Reshaping a nanobody against a Paenibacillus GK1464-like protein

Target, a GK1464-like domain-containing protein from Paenibacillus: MTTTHNASTPLQAIEDELERSAARIMADFAVDSCVAFVGKEKEDRLHAGYSVRRGNDFILIRRLHAATAAGGYRPVEDRWTLEIDNRVAGEGYPDVEAALDAAGIFTRK

Starting nanobody (VHH): QVQLQESGGGLVQAGGSLRLSCAASGSIEDYYFVGWYRQAPGKQREFVAISFGLTGQYAGSVKGRFTISRDNAKNTVYLQMNSLEPEDTAVYYCNVKRSDDNYWGQGTQVTVSA

This is the structural model for those sequences.
Amino acid sequence: MTTTHNASTPLQAIEDELERSAARIMADFAVDSCVAFVGKEKEDRLHAGYSVRRGNDFILIRRLHAATAAGGYRPVEDRWTLEIDNRVAGEGYPDVEAALDAAGIFTRK
Amino acid sequence: QVQLQESGGGLVQAGGSLRLSCAASGSIEDYYFVGWYRQAPGKQREFVAISFGLTGQYAGSVKGRFTISRDNAKNTVYLQMNSLEPEDTAVYYCNVKRSDDNYWGQGTQVTVSA
């Protein structure tokens, strides 16, 4: 069996992209860990983003994605939601950096 | 609305294993977040293990020893706990979450003796 050109599943493709971005966040920001987060809610909806740990805090920075006609997923809005310890701490952030700042997470110096 | 019931807790000697189960009264397939948390006497509740579909995250103190899983056909979330230590003694709670639904179980006691 040979699969030299097969694309990842839609979930795996999103997860792979987020893992690359998570590695950049881990490198650039003062966090203990940052990993990709993809959580399906419905067949055509998922939450995706980053699971971040800083000290005793467990943090999610996520946004809702919807299925596309092409079989993948894309963000419903270009806005992020911040959760700290299983509670929404803020919504409507224009980018991940804004959510990190709101969580008190700063760049490494 | 989903009701969650934990089971499988109890008293075990250090080095032993337990498997916790969290039975849901309805489908959990649409819950993007499933997790286990614990609370020891005098401490705040802390995360133990969480699962986001294909990926998960573990507290540093349990990584390599505990494994979260779920069986959507049985509407059940599991926590396999190996190489237990006295510091793992706590009430363990399961949690499932989606957009506006955030449900917690009643908790099950795990006690690890030296």
């Amino acid at each position: 069996m040979t699969t030299t050109h097969n694309a990842s599943t839609p979930l795996q493709a999103i997860e792979d992209e987020l893992e690359r971005s998570a590695a950049r966040i881990m490198a650039d920001f003062a966090v203990d860990s940052c990993v990709a987060f993809v959580g399906k809610e419905k067949e055509d909806r998922l939450h995706a983003g980053y699971s971040v740990r800083r000290g005793n805090d467990f943090i999610l920075i996520r946004r809702l994605h919807a299925a596309t006609a092409a079989g993948g997923y894309r963000p419903v809005e270009d806005r992020w939601t911040l959760e700290i310890d299983n509670r929404v701490a803020g919504e409507g952030y224009p980018d991940v950096e804004a959510a990190l700042d709101a969580a008190g997470i700063f760049t490494r110096k | 609305q989903v009701q969650l019931q934990e089971s499988g807790g109890g008293l075990v000697q250090a080095g032993g294993s337990l498997r916790l189960s969290c039975a849901a009264s309805g489908s959990i397939e649409d819950y993007y977040f499933v997790g286990w948390y614990r609370q020891a006497p005098g401490k705040q509740r802390e995360f133990v293990a969480i699962s986001f579909g294909l990926t998960g995250q573990y507290a540093g103190s349990v990584k390599g020893r505990f494994t979260i899983s779920r069986d959507n056909a049985k509407n059940t979330v599991y926590l396999q706990m190996n190489s237990l230590e006295p510091e793992d003694t706590a009430v363990y709670y399961c949690n499932v979450k989606r957009s506006d639904d955030n449900y917690w179980g009643q908790g099950t006691q795990v006690t690890v003796s030296a």

The site is mostly a sheet, where target Phe37, Phe58 and Leu60 form a hydrophobic patch, bordered by acidic Glu41 and Glu83 and a helix bearing Glu15. The nanobody meets it with all three CDR loops and framework Phe47. Numbering is sequential along each chain, not by an antibody scheme. All structures and binding effects here are computed, and nothing was measured. Mutations are always in the nanobody, and each trial is compared with the baseline, the best design so far.

Trial 1, Tyr32Leu + Phe52Gly + Leu54Phe + Ser99Arg, is predicted to bind far worse than the start. No reliable pose emerges. The set removes two aromatic rings that rest on target Phe37, a plausible cause, though no single mutation can be blamed.

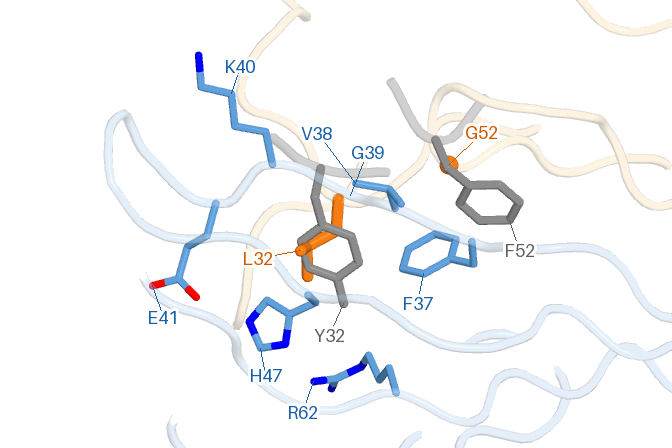
Tyr32Leu and Phe52Gly near target Phe37, Gly39 and His47, with old side chains gray, new ones orange and target residues blue. Throughout, dashed lines are the polar contacts of just the one model drawn; only those that persist from model to model count as bonds in the text.

With Asp30Asn + Tyr31Ile + Tyr32Asp + Phe52Tyr in trial 2, predicted affinity falls sharply and the pose is again uncertain. Tyr32 lies against target Phe37, Gly39 and His47 and hydrogen-bonds to Glu83. Aspartate seems a poor substitute there, but three other changes accompany it.

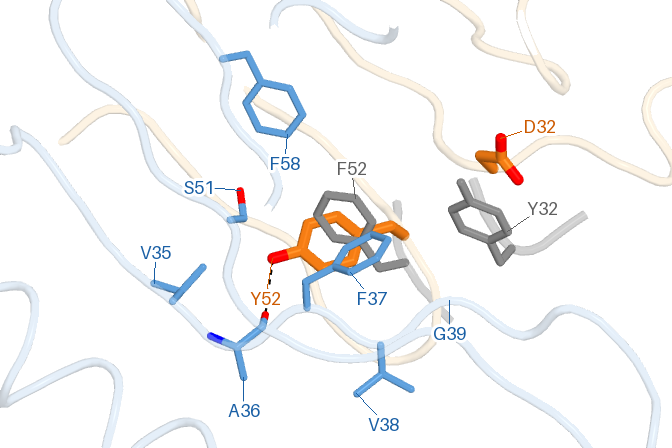
Phe52Tyr and Tyr32Asp near target Phe37, Gly39 and Phe58.

Trial 3, Gln57Asn in CDR2, is predicted to diminish binding. Glutamine hydrogen-bonds to target Ser33 and Ser51 and touches Phe58. Asparagine keeps only the Ser51 bond, probably because it is one carbon shorter.

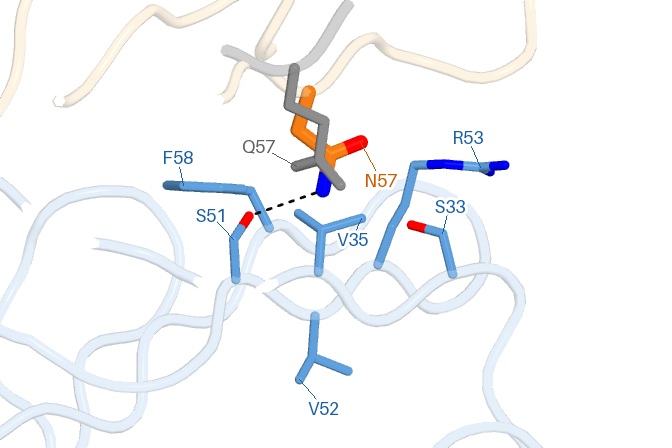
Gln57Asn near target Ser33, Ser51 and Phe58.

Predicted affinity drops with Thr55Glu, trial 4. Threonine in this CDR2 position leans on target Glu15, while glutamate finds no stable partner, perhaps repelled by the like charge.

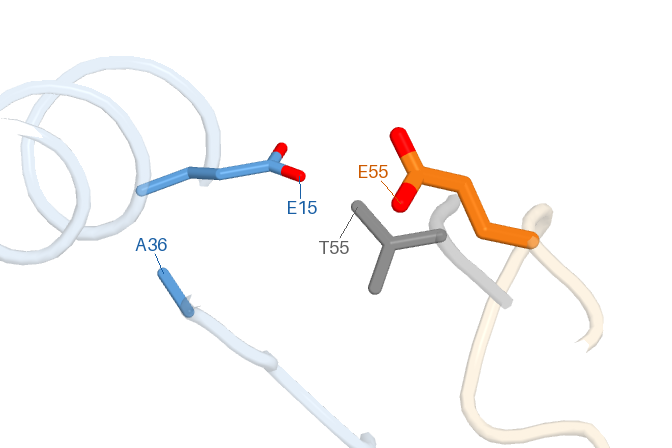
Thr55Glu near target Glu15 and Ala36.

Trial 5, Thr55Trp, is predicted to bind much worse. The model cannot place this variant with confidence. The space by the target helix may be too tight for an indole ring.

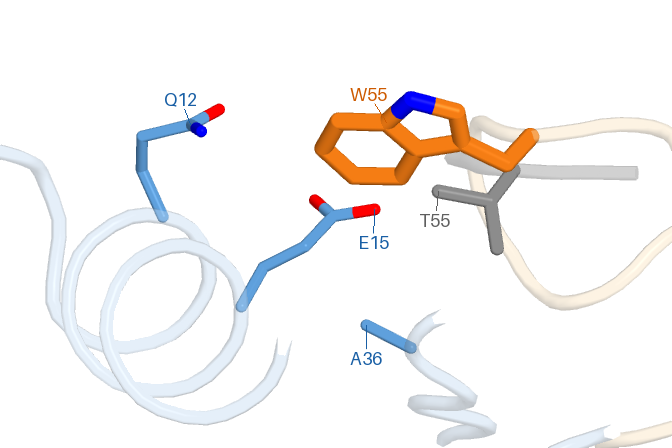
Thr55Trp, overlaid on the baseline pose, near target Gln12, Glu15 and Ala36.

Trial 6, Tyr32Trp in CDR1, is predicted to boost binding and becomes the baseline. Tryptophan keeps the contacts with target Phe37, Gly39 and His47, extends to Leu60 and Arg62, and trades the Glu83 hydrogen bond for one to the Lys40 backbone. Nanobody Phe33 also reaches target Phe37. The broader ring appears to cover the sheet well enough to offset hydrogen bonds lost at nanobody Gln57 and Lys97.

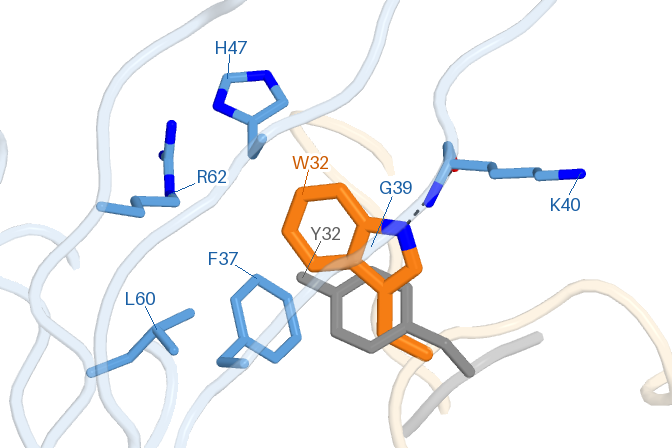
Tyr32Trp, with the old binder overlaid on the new pose, near target Phe37, Lys40, His47, Leu60 and Arg62.

Gly53Asp, trial 7, leaves predicted binding about the same and is not kept. Neither residue makes a lasting target contact from this CDR2 position, which may be why the charge is tolerated.

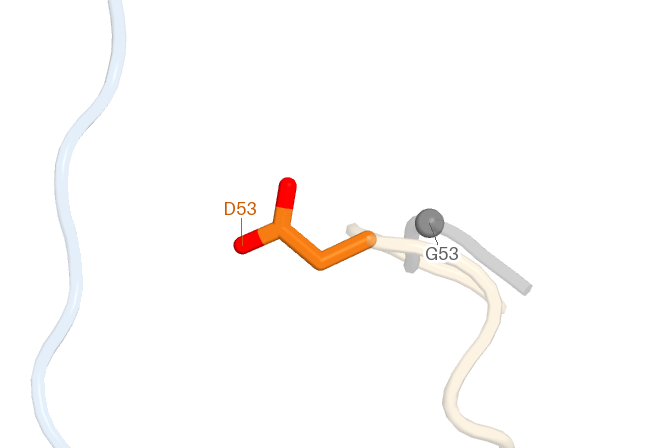
Gly53Asp, with no target residue close enough to draw.

In trial 8, Trp32His is predicted to diminish binding severely. No trustworthy pose remains. The smaller, more polar ring presumably cannot span the surface from target His47 to Leu60 as tryptophan does.

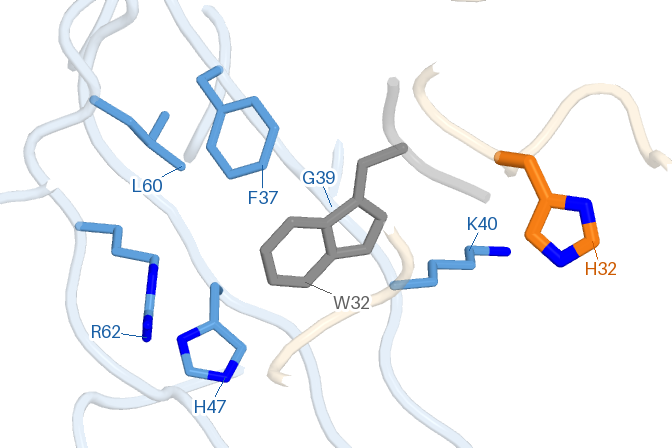
Trp32His, overlaid on the baseline pose, near target Phe37, His47 and Leu60.

Predicted affinity falls steeply with Ser99Asp in trial 9. Serine in CDR3 sits against target Glu41, so an acid here may be repelled, although the variant has no dependable pose in which to check this.

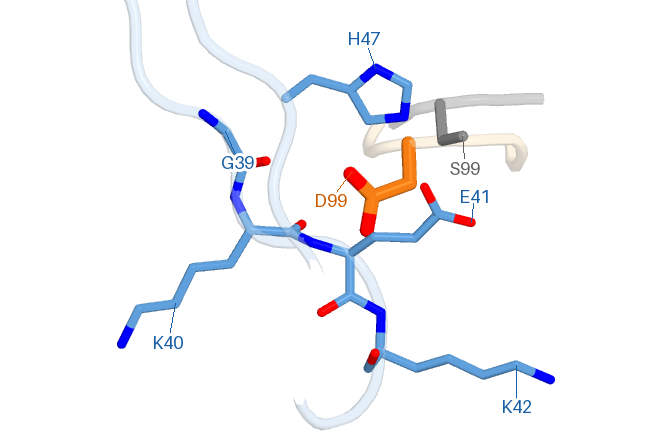
Ser99Asp, overlaid on the baseline pose, near target Lys40, Glu41 and Lys42.

Trial 10, Phe52Ser + Leu54Arg + Arg98Leu + Asn102Thr, is predicted to bind far better, and all four mutations enter the baseline. The pose shifts. Where Leu54 had no steady partner, Arg54 forms salt bridges with target Glu15 and Asp16. Ser52 only grazes target Phe37, on which phenylalanine rested, and nanobody Thr55 settles on target Val35. Leu98 makes no lasting contact, and Thr102 lies against target Asn86 in place of a hydrogen bond to its backbone. Charge pairing with the helix and a less bulky CDR2 are plausible reasons, but neither is isolated.

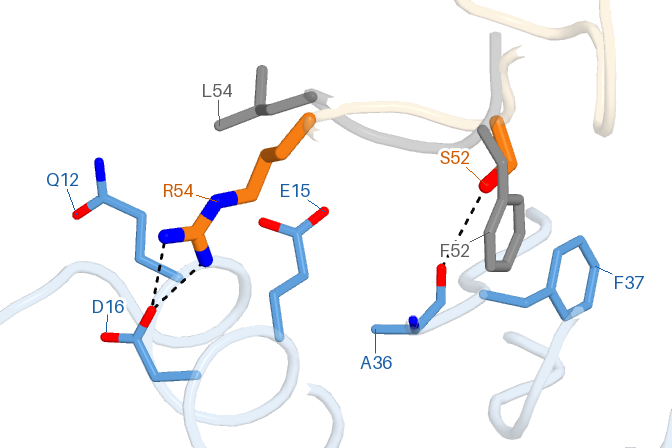
Phe52Ser and Leu54Arg, with the old binder overlaid on the new pose, near target Glu15, Asp16 and Phe37.

Trial 11, Asp30Glu + Phe33Trp + Arg54Gly + Thr55Ile, is predicted to diminish binding greatly. Phe33 touches target Phe37, Ser51, Phe58 and Leu60, whereas tryptophan leaves that patch for Asn86. Gly54 gives up both salt bridges. Ile55 adds contact with target Glu19, and Glu30 holds nothing. The losses at 33 and 54 are the likeliest causes.

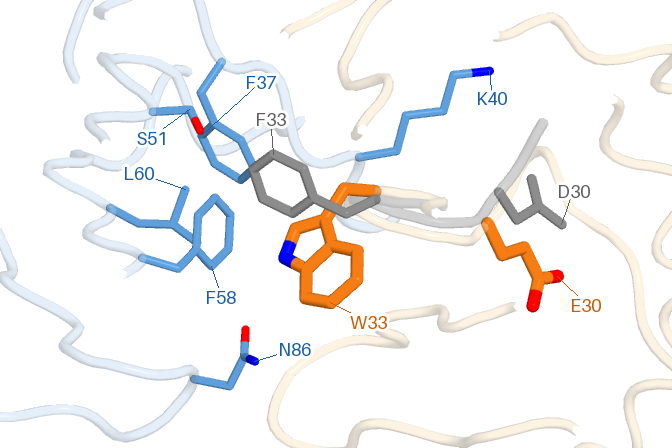
Phe33Trp and Asp30Glu near target Phe37, Lys40, Phe58 and Asn86.

Lys97His in CDR3, trial 12, lowers predicted affinity. Lysine forms a salt bridge with target Glu83, while the shorter, mostly neutral histidine hydrogen-bonds to Asn86 instead. The bridge from nanobody Asp100 to target Arg62 also disappears, suggesting that these charge pairs support each other.

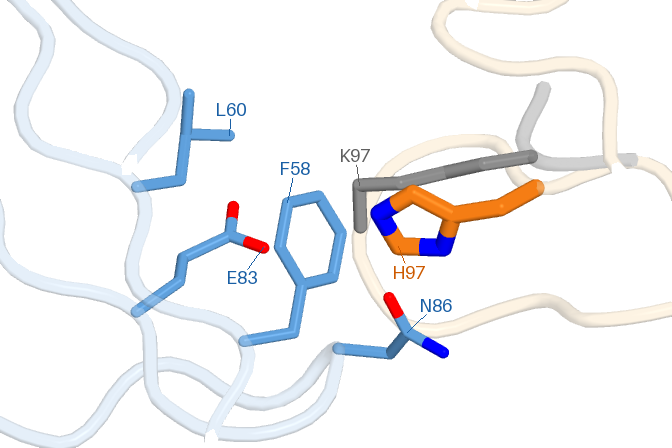
Lys97His near target Glu83 and Asn86.

Trial 13 applies Gln57Asn to the current baseline and is predicted to bind far worse. Glutamine now hydrogen-bonds to target Ser33 and to both the side chain and backbone of Ser51, and lies against Val35 and Arg53. Asparagine retains only the Ser33 bond. The penalty exceeds that of trial 3, probably because there is more to lose.

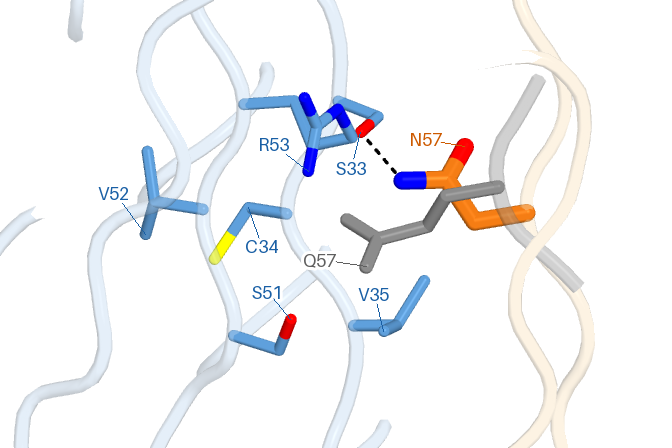
Gln57Asn near target Ser33, Val35, Ser51 and Arg53.

Predicted affinity falls a long way in trial 14, Phe33Tyr + Arg54Phe + Thr55Asp + Lys97Tyr. Of the four target partners of Phe33, tyrosine keeps only Phe58. Phe54 touches the helix without salt bridges, and Asp55 sits near the like charge of target Glu19. Tyr97 gains hydrogen bonds to target Glu83 and Asn86 but loses the charge pair. Any of these could contribute.

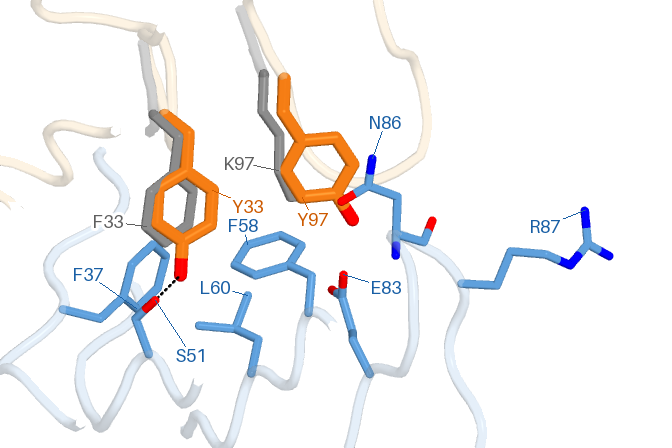
Phe33Tyr and Lys97Tyr near target Phe37, Phe58, Glu83 and Asn86.

Trial 15, Ile50Arg in CDR2, makes little difference to predicted binding, so isoleucine stays. Both side chains rest on target Phe58, arginine presumably through its carbon chain. Contacts gained and lost elsewhere seem to cancel.

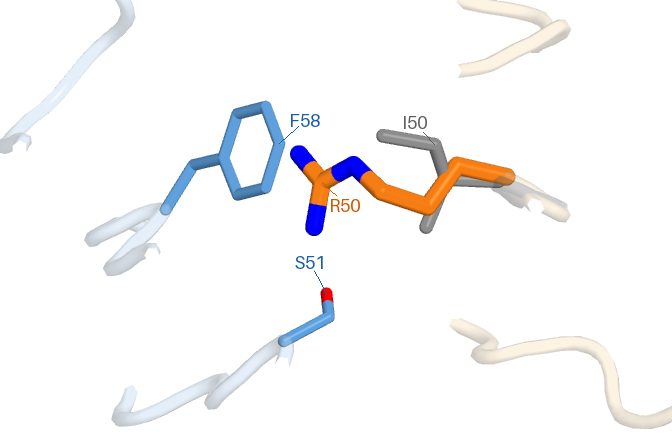
Ile50Arg near target Ser51 and Phe58.

Trial 16, Trp32Leu + Arg54His + Gln57Tyr + Ser99Asn, is predicted to bind much worse. It yields no credible pose. The broad ring at 32, the charge at 54 and the hydrogen-bonding amide at 57 go together, so their shares cannot be separated.

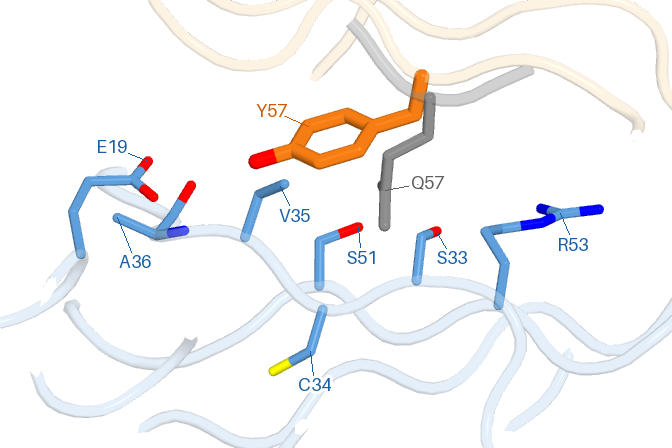
Gln57Tyr, overlaid on the baseline pose, near target Ser33, Val35, Ser51 and Arg53.

With Phe33Gly + Ser52Phe + Thr55Ser + Thr102Gln in trial 17, predicted affinity falls heavily. The pose moves, and Gly33 loses the hydrophobic patch. Phe52 covers target Phe37, Ser51 and Phe58, while Ser55 and Gln102 add hydrogen bonds to the target's Ala36 backbone and Asn86, respectively. These gains apparently cannot replace the ring at 33, though that mutation is not tested alone.

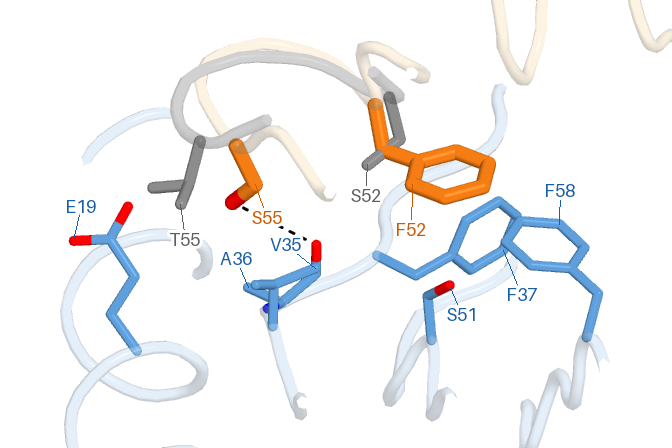
Ser52Phe and Thr55Ser near target Val35, Ala36, Phe37 and Phe58.

The best design is that of trial 10, carrying Tyr32Trp + Phe52Ser + Leu54Arg + Arg98Leu + Asn102Thr. It is predicted to bind far better than the start, with a confidently modelled interface.

Final sequence: QVQLQESGGGLVQAGGSLRLSCAASGSIEDYWFVGWYRQAPGKQREFVAISSGRTGQYAGSVKGRFTISRDNAKNTVYLQMNSLEPEDTAVYYCNVKLSDDTYWGQGTQVTVSA

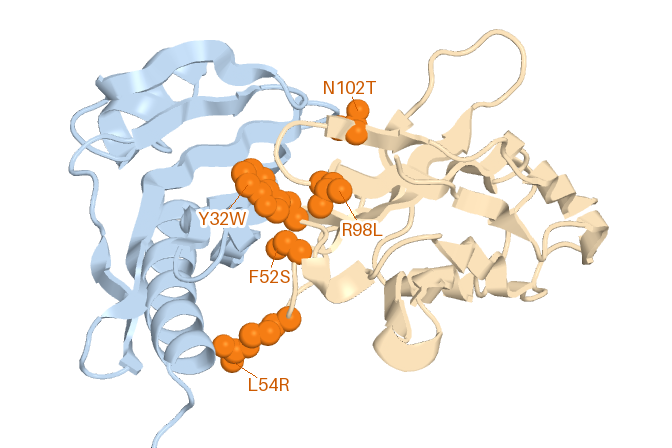
The final complex, with the target pale blue, the nanobody pale orange and side chains that differ from the start as orange spheres.

The predictions favor a binder that covers the target's hydrophobic patch with aromatic rings and pairs with the surrounding charges. Nanobody position 32 does best with tryptophan, and 57 needs the reach of glutamine to bond with both target Ser33 and Ser51. Position 97 prefers lysine to histidine opposite target Glu83. Single mutations support these choices. Phenylalanine at 33 on the patch, arginine at 54 facing target Glu15 and Asp16, and a small residue at 52 also look favorable, but only on the evidence of combined mutations. Threonine suits 55, against target Val35, while 50 tolerates arginine and 53 tolerates aspartate. The predictions argue against a small ring at 32, a shorter amide at 57, tryptophan at 55, and acids at 55 or 99, where the target's own glutamates lie close.